Scientist: The target is coenzyme A pyrophosphatase from Nitrososphaerota: MHLDELKSHLSSSLNPSIKSNGKYRLASILVVIYGDEPIVIMTEKPKHMTFHAGEISFPGGKLDSNDSNLLETALRETSEEIGLTIAPSQVIGQLEPVITLNSGFMILPFVSVVKEIPTLSANAEVEKIFRIPLESFLKTQAKDPDPSHNLIQEMYTFEYENQIVWGASARILKQIRDCLKS

The starting minibinder is: MTLEEIAAEHARRLLREHPRPSGQAFLAAGSRLMDDLRARGYVVDPEQFEEYQQQFHRFVVEFREELAQ

Predicted starting complex, target first:
Amino acid sequence: MHLDELKSHLSSSLNPSIKSNGKYRLASILVVIYGDEPIVIMTEKPKHMTFHAGEISFPGGKLDSNDSNLLETALRETSEEIGLTIAPSQVIGQLEPVITLNSGFMILPFVSVVKEIPTLSANAEVEKIFRIPLESFLKTQAKDPDPSHNLIQEMYTFEYENQIVWGASARILKQIRDCLKS
Amino acid sequence: MTLEEIAAEHARRLLREHPRPSGQAFLAAGSRLMDDLRARGYVVDPEQFEEYQQQFHRFVVEFREELAQ
């Protein structure tokens, strides 16, 4: 799928100042898609971490007291974690928030679709940067067949290089897939 | 048995059956873990489900690394 078609499917109005009702802490991530293949960027957490060890996710993090909104959070964390600077004008849309019930976060995903990216540089919070062929990756979607597991949040997985993407990151990938199918 | 011991046992079983598990195999194994925890008297509400799945995934990653050595 070419860049212009991707942009048409993934463009949406931004609302980067969404507030929690006090129940969830706020976080955001950036979905960076580039090239005409296209490629999506994801990261792997170090395996020695107590929380989220070895998980594959998008660049992003918690709302910081110095962030003006969740878009600033996503862009700052992407620059810090993988050395990628995305201008606010390069963000074309956002997805529906996802909830991490065990850690209590509301995660607002932002989307950027660009022609190319510079050399990336992982920091200490990133074990590996994945450059994943998006279309084949999305075809690996599996859904938990047990209805009792999907009552509050749907359980999906995606596969890349013998790794399982699950949880909040998989629910974000499911939204991307749905946008591209429409 | 502790939650960690139970989750670790299920992770080892998954990897014996599927050294390179698919997403469906991972989900099925997670479902069996939740059934086992319920049978042992654990509460498996949505928050606890996520915590148990996270512990299970951690052991799958850890034991897979051990098998590759």

Colleague: All structures and outcomes here are computed predictions, with no experimental check.

Scientist: What happens with binder Arg20 to Tyr and Ser31 to Tyr together?

Colleague: Predicted binding is about the same, so the start remains our reference. In the loop, Tyr20 still touches target Asn162 but loses arginine's hydrogen bond. On helix 2, Tyr31 rests against target Asp144 and His149, where serine hardly reaches the surface. Gains and losses may cancel.

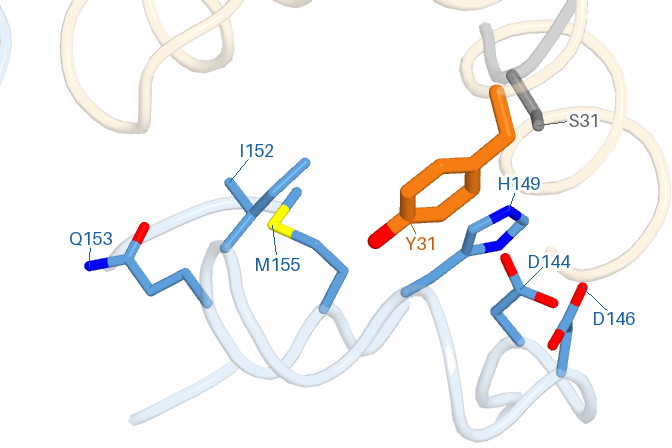
Ser31 to Tyr, with the old side chain gray, the new one orange, and target residues including Asp144 and His149 blue. Only one of the repeated predictions is pictured each time, with dashes for its possible hydrogen bonds; a bond that most other predictions lack is treated as absent in the text.

Scientist: And binder Glu50 to Ala, on helix 3?

Colleague: That is predicted to weaken binding, and is dropped. Glutamate hydrogen-bonds to the backbone of target Leu101 and Asn102 and forms a salt bridge with target Arg171. Alanine merely touches Asn102, so the missing polar bonds probably explain the loss.

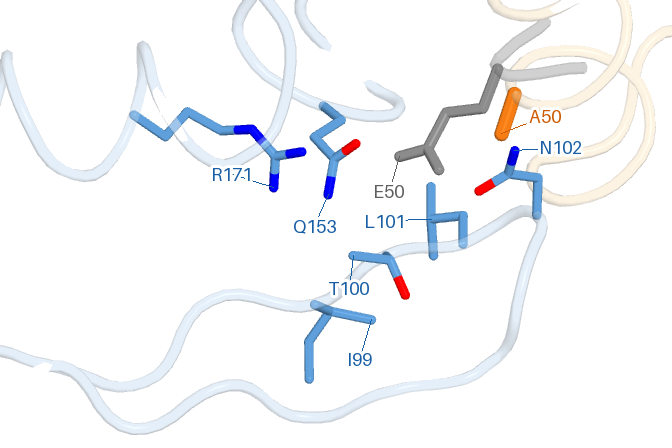
Glu50 to Ala beside target Leu101, Asn102 and Arg171.

Scientist: What about binder Glu65 to Arg, further along that helix?

Colleague: The modelled interface holds level, and Glu65 stays. A salt bridge with target Lys47 gives way to neighbouring positive charges, though the side chains still touch. That pairing appears to contribute little.

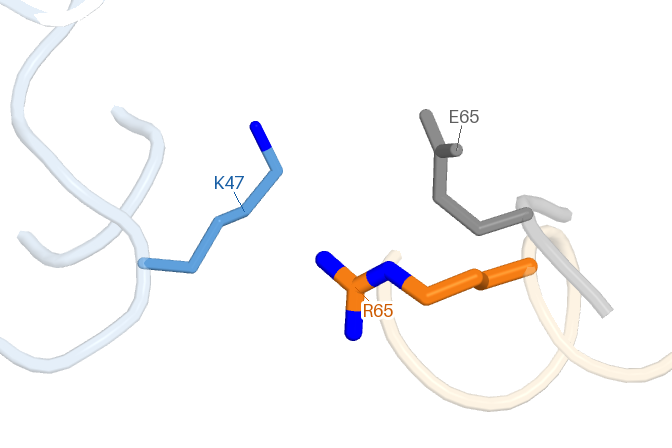
Glu65 to Arg beside target Lys47.

Scientist: How does binder Phe49 to Asp fare?

Colleague: Predicted binding hardly changes, and the reference stands. The helix 3 ring lies against target His149 and Met155, while aspartate makes no lasting contact. Either the ring is dispensable, or new hydrogen bonds from binder Ser31 and Glu51 compensate.

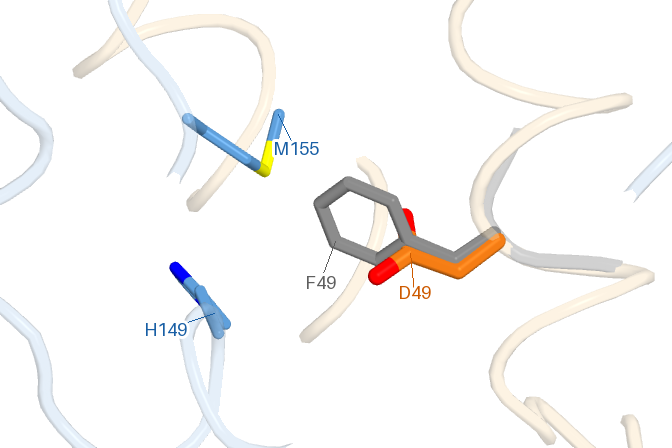
Phe49 to Asp near target His149 and Met155.

Scientist: Next, binder Ser31 to Arg with Glu47 to Val?

Colleague: This variant is predicted to bind more tightly and becomes the reference. Arg31 extends along target Asp144, Pro145, Asp146 and His149, forming a salt bridge with Asp144. A long, positive side chain plausibly suits that acidic loop. On helix 3, Val47 keeps contact with target Leu101 but leaves Asn102. Neither swap can take the credit alone.

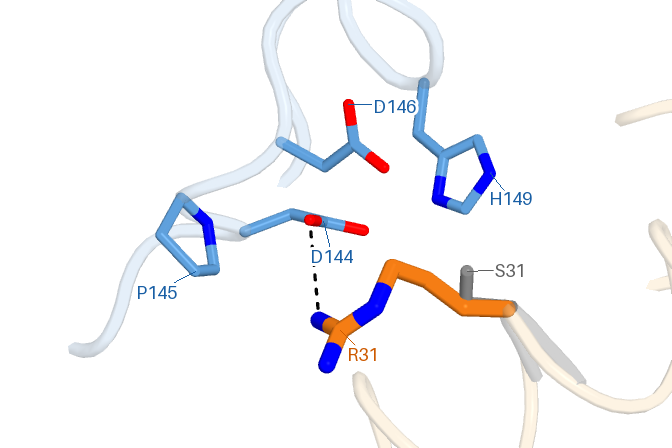
Ser31 to Arg beside target Asp144, Pro145, Asp146 and His149.

Scientist: What does binder Gly23 to Ser do?

Colleague: The modelled interface deteriorates sharply, so glycine stays. Its backbone, in helix 2, hydrogen-bonds to target Glu159. Serine loses that bond and only grazes the surface, while binder Phe26 and Gln53 come away from target Trp166. Even a small side chain may prevent a close approach here.

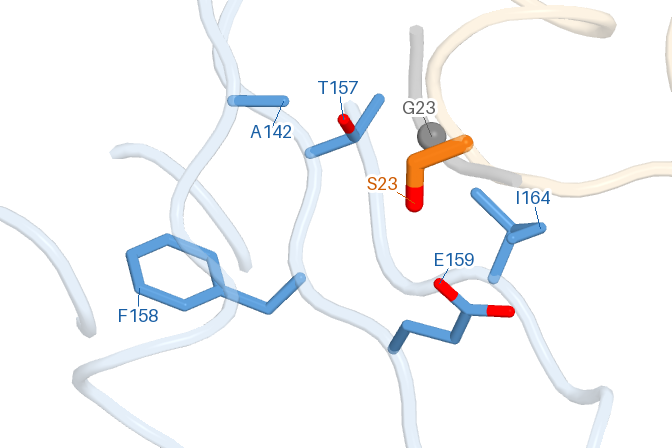
Gly23 to Ser among target Thr157, Glu159 and Ile164.

Scientist: And binder Pro46 to Ala, in helix 3?

Colleague: No real change in binding is predicted, and proline is retained. Both residues touch target Ile152, suggesting that this contact does not need the ring.

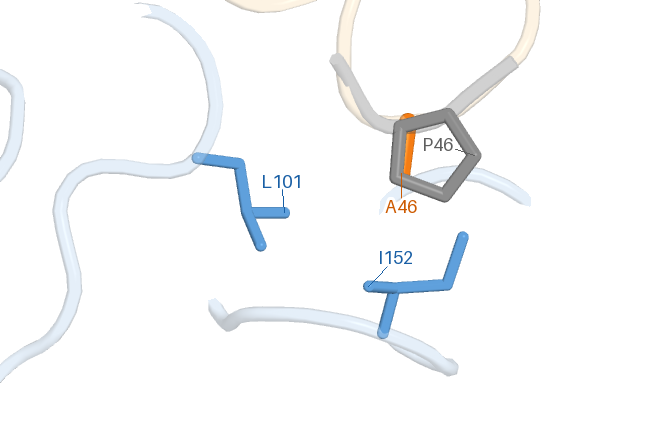
Pro46 to Ala near target Leu101 and Ile152.

Scientist: What comes of binder Val47 to Asn plus His57 to Ile?

Colleague: The pair is predicted to weaken binding greatly and is discarded. In the reference, Val47 touches target Leu101, while His57, also on helix 3, lies against target Glu55 and Trp166 and hydrogen-bonds to the latter. Isoleucine's side chain cannot make that bond, and asparagine is more polar than valine. Either could matter, but the variant cannot be placed reliably on the target.

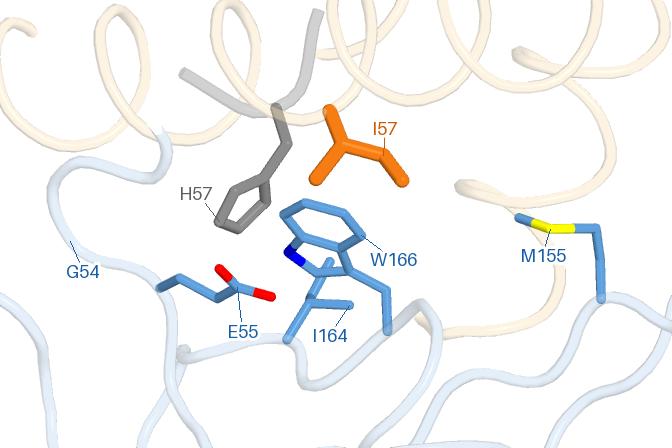
His57 to Ile with target Glu55 and Trp166.

Scientist: How about binder Glu50 to Asp?

Colleague: It is predicted to bind more weakly, so Glu50 remains. Aspartate keeps the bond to target Asn102's backbone, but loses the hydrogen bonds to target Leu101 and Gln153 and the salt bridge with Arg171. Together with the alanine result, this suggests that the acid needs glutamate's reach.

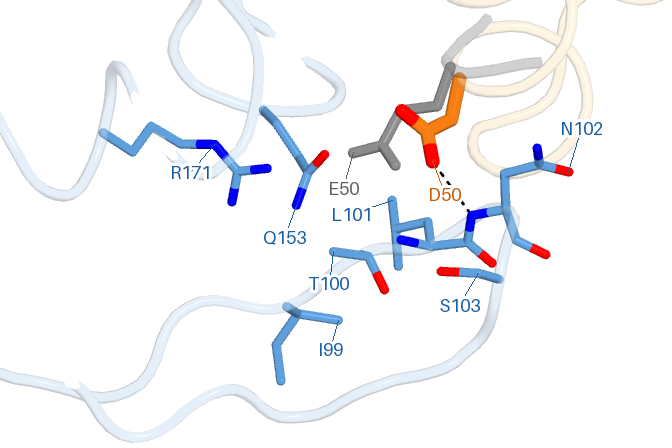
Glu50 to Asp near target Leu101, Asn102, Gln153 and Arg171.

Scientist: And binder Leu3 to Asp, on helix 1?

Colleague: The modelled interface improves, making this the reference. Neither residue has a stable contact with the target. Binder Glu51 gains a hydrogen bond to target Asn102, but the contacts offer no clear explanation.

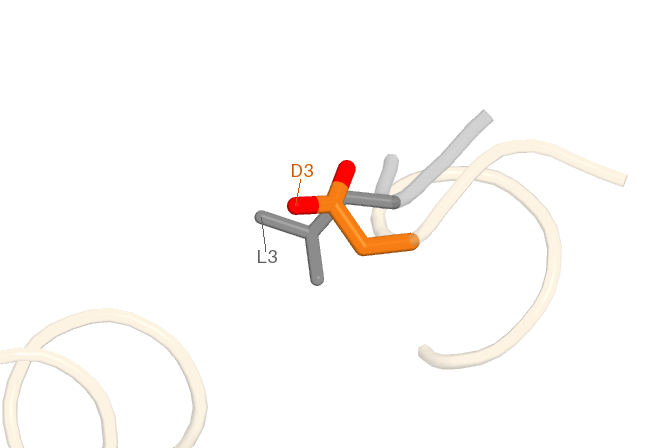
Leu3 to Asp, with no target residue near enough to draw.

Scientist: What about binder Leu27 to Lys, on helix 2?

Colleague: Much weaker binding is predicted, and leucine stays. It nestles among target Ala142, Lys143, Asp144, Met155 and Thr157, whereas the lysine variant has no dependable placement. Putting a charge into that snug, partly nonpolar site is probably costly.

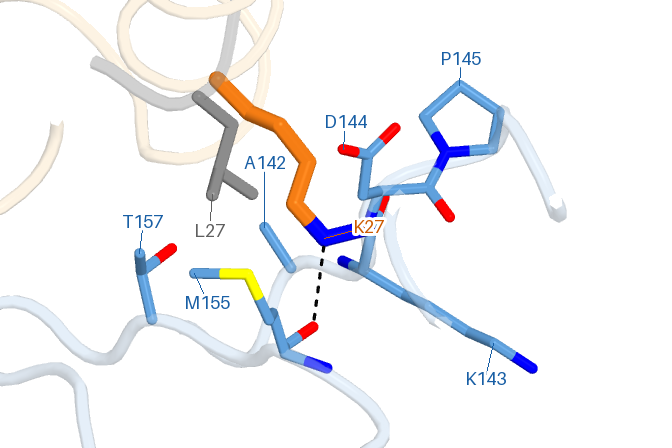
Leu27 to Lys with target Ala142, Lys143, Met155 and Thr157.

Scientist: Suppose a round combines binder Arg20 to Glu and Pro46 to Ala?

Colleague: Predicted binding stays about level, and neither is carried forward. Glu20 adds a hydrogen bond to target Asn162, which arginine only touches in this reference, and Ala46 again preserves contact with target Ile152. An extra hydrogen bond need not bring a gain.

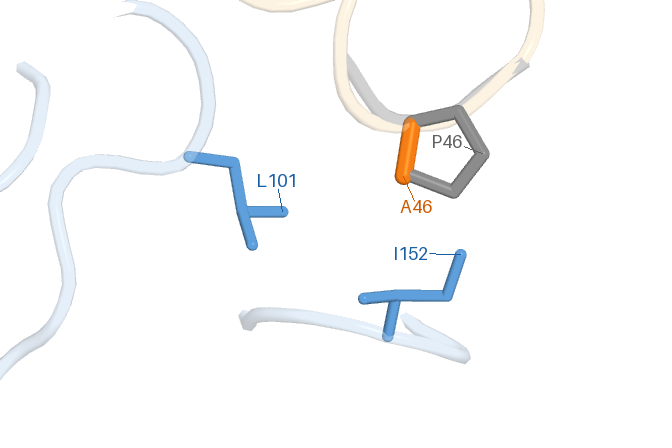
Pro46 to Ala alongside target Leu101 and Ile152.

Scientist: And binder Gly23 to Leu?

Colleague: This is predicted to weaken binding severely, so the reference is unchanged. No trustworthy bound arrangement emerges. As with serine, the likely cause is lack of room where glycine's backbone meets target Glu159.

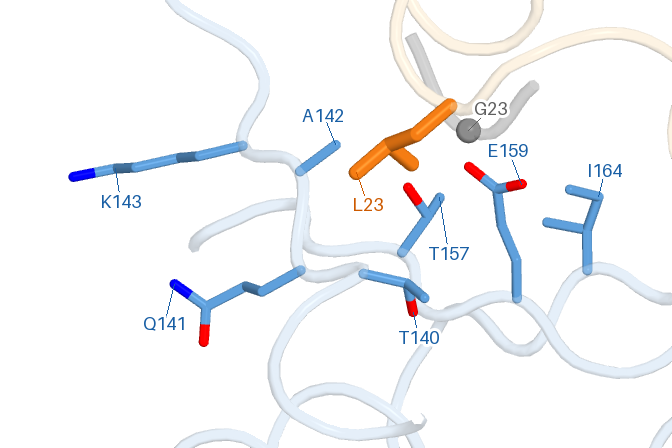
Gly23 to Leu, laid onto the earlier design's pose, near target Ala142, Thr157 and Glu159.

Scientist: What does binder Arg20 to Gln do?

Colleague: The modelled interface is essentially unaffected, and arginine stays. Glutamine touches target Asn162, just as arginine, tyrosine and glutamate do, so this loop position seems indifferent to charge.

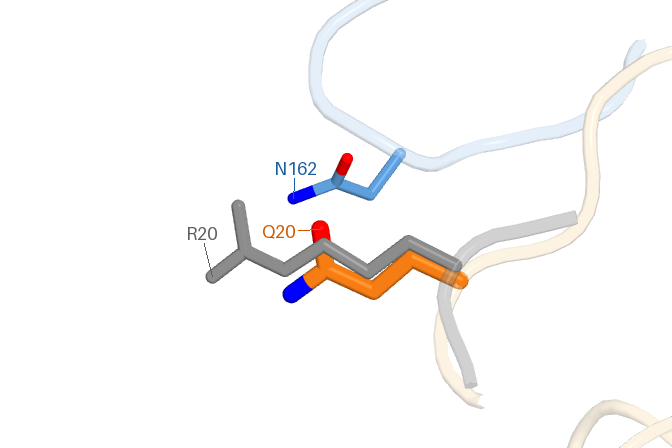
Arg20 to Gln beside target Asn162.

Scientist: How about binder Ser22 to Asp with Gln54 to Glu?

Colleague: That variant is predicted to bind far more weakly and is set aside. Gln54, on helix 3, hydrogen-bonds to target His52, Glu55 and Asn102. Glutamate keeps only the Asn102 bond and puts a negative charge beside Glu55. Loop residue 22 skims target Glu159 and Ile164 before and after, and helix 2 loses some packing. Repulsion is a plausible cause, though the two swaps cannot be separated.

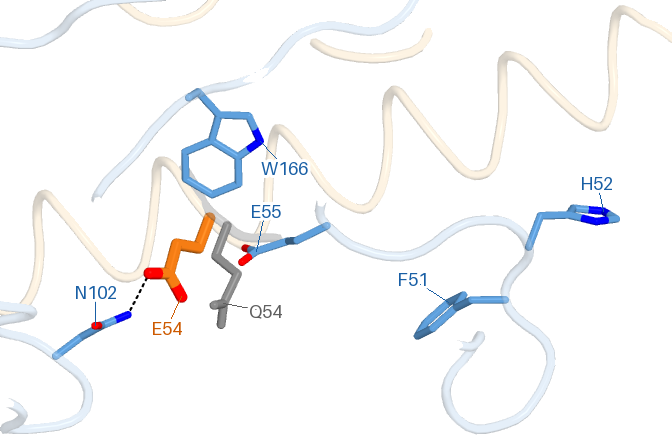
Gln54 to Glu among target His52, Glu55, Asn102 and Trp166.

Scientist: And binder Glu51 to Arg, on helix 3?

Colleague: The swap is predicted to strengthen binding and joins the reference. The contacts do not explain it: glutamate's hydrogen bond to target Asn102 disappears, as does binder Glu50's to target Gln153, and arginine finds no consistent partner.

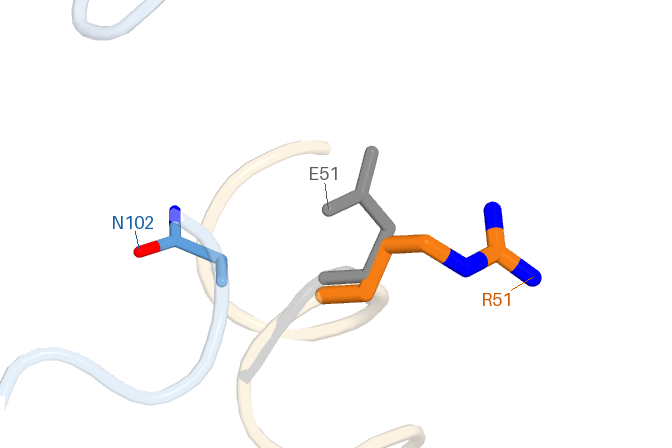
Glu51 to Arg near target Asn102.

Scientist: What does binder Leu27 to Lys do in this background?

Colleague: Again the modelled interface deteriorates greatly, and leucine is kept. Lysine hydrogen-bonds to target Met155's backbone and touches Thr157, but abandons target Ala142, Lys143 and Asp144. Binder Arg31 also loses packing against that loop. The new bond apparently cannot replace leucine's fit.

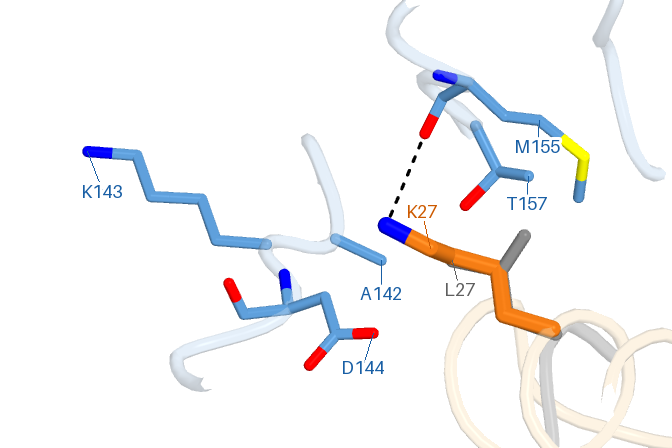
Leu27 to Lys among target Ala142, Lys143, Asp144, Met155 and Thr157.

Scientist: And binder Ser22 to Tyr with Leu27 to Glu?

Colleague: Far weaker binding is predicted, and both are dropped. The variant's position on the target is too uncertain to read contacts from. Replacing the well-packed leucine with a charge fits the lysine results, although a bulky tyrosine, where serine just brushes target Glu159 and Ile164, could also contribute.

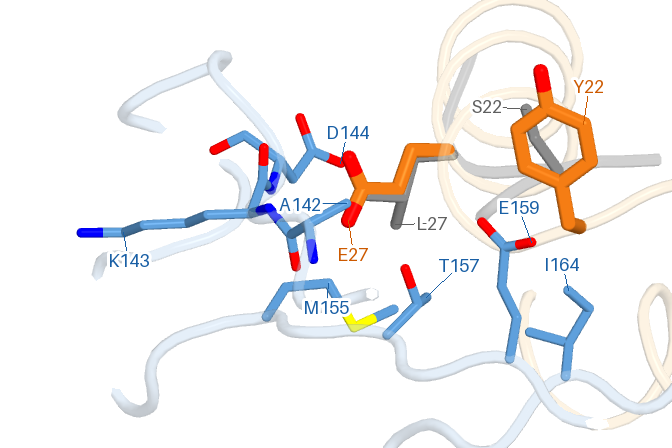
Leu27 to Glu and Ser22 to Tyr, laid onto the earlier design's pose, near target Met155, Thr157, Glu159 and Ile164.

Scientist: Which design comes out best overall?

Colleague: The one carrying Leu3 to Asp, Ser31 to Arg, Glu47 to Val and Glu51 to Arg. It is predicted to bind far more tightly than the start, with a confidently modelled interface: MTDEEIAAEHARRLLREHPRPSGQAFLAAGRRLMDDLRARGYVVDPVQFERYQQQFHRFVVEFREELAQ

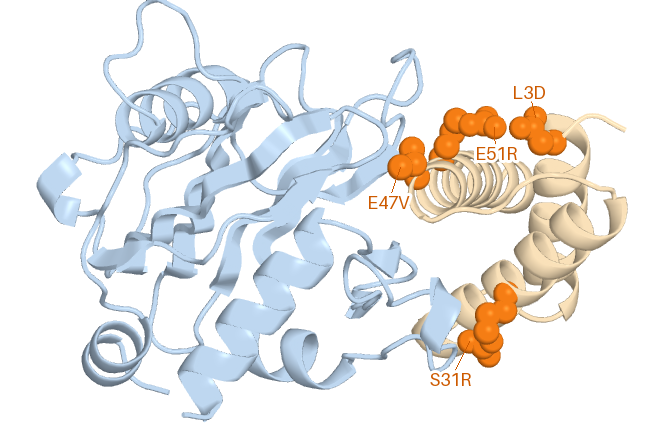
The final complex, with the target pale blue, the binder pale orange, and side chains that differ from the start as orange spheres.

Scientist: So what does this target want from a binder?

Colleague: On binder helix 2, the predictions favor glycine at 23, close against target Glu159, and nonpolar leucine at 27. They also favor Arg31 by the acidic loop around target Asp144, with the caveat that it arrives together with Val47.

On binder helix 3, they favor full-length glutamate at 50, reaching the backbone of target Leu101 and Asn102. Binder Phe26, Gln53, Gln54 and His57 gather around target Trp166. Keeping neutral, polar Gln54 and hydrogen-bonding His57 looks prudent, though that evidence comes from paired swaps. Binder Asp3 and Arg51 are favored without steady target contacts, while positions 20, 46, 49 and 65 tolerate the swaps tried.

The predictions argue against adding a side chain at 23, placing a charge at 27, shortening 50, or introducing acids at 22 and 54 together.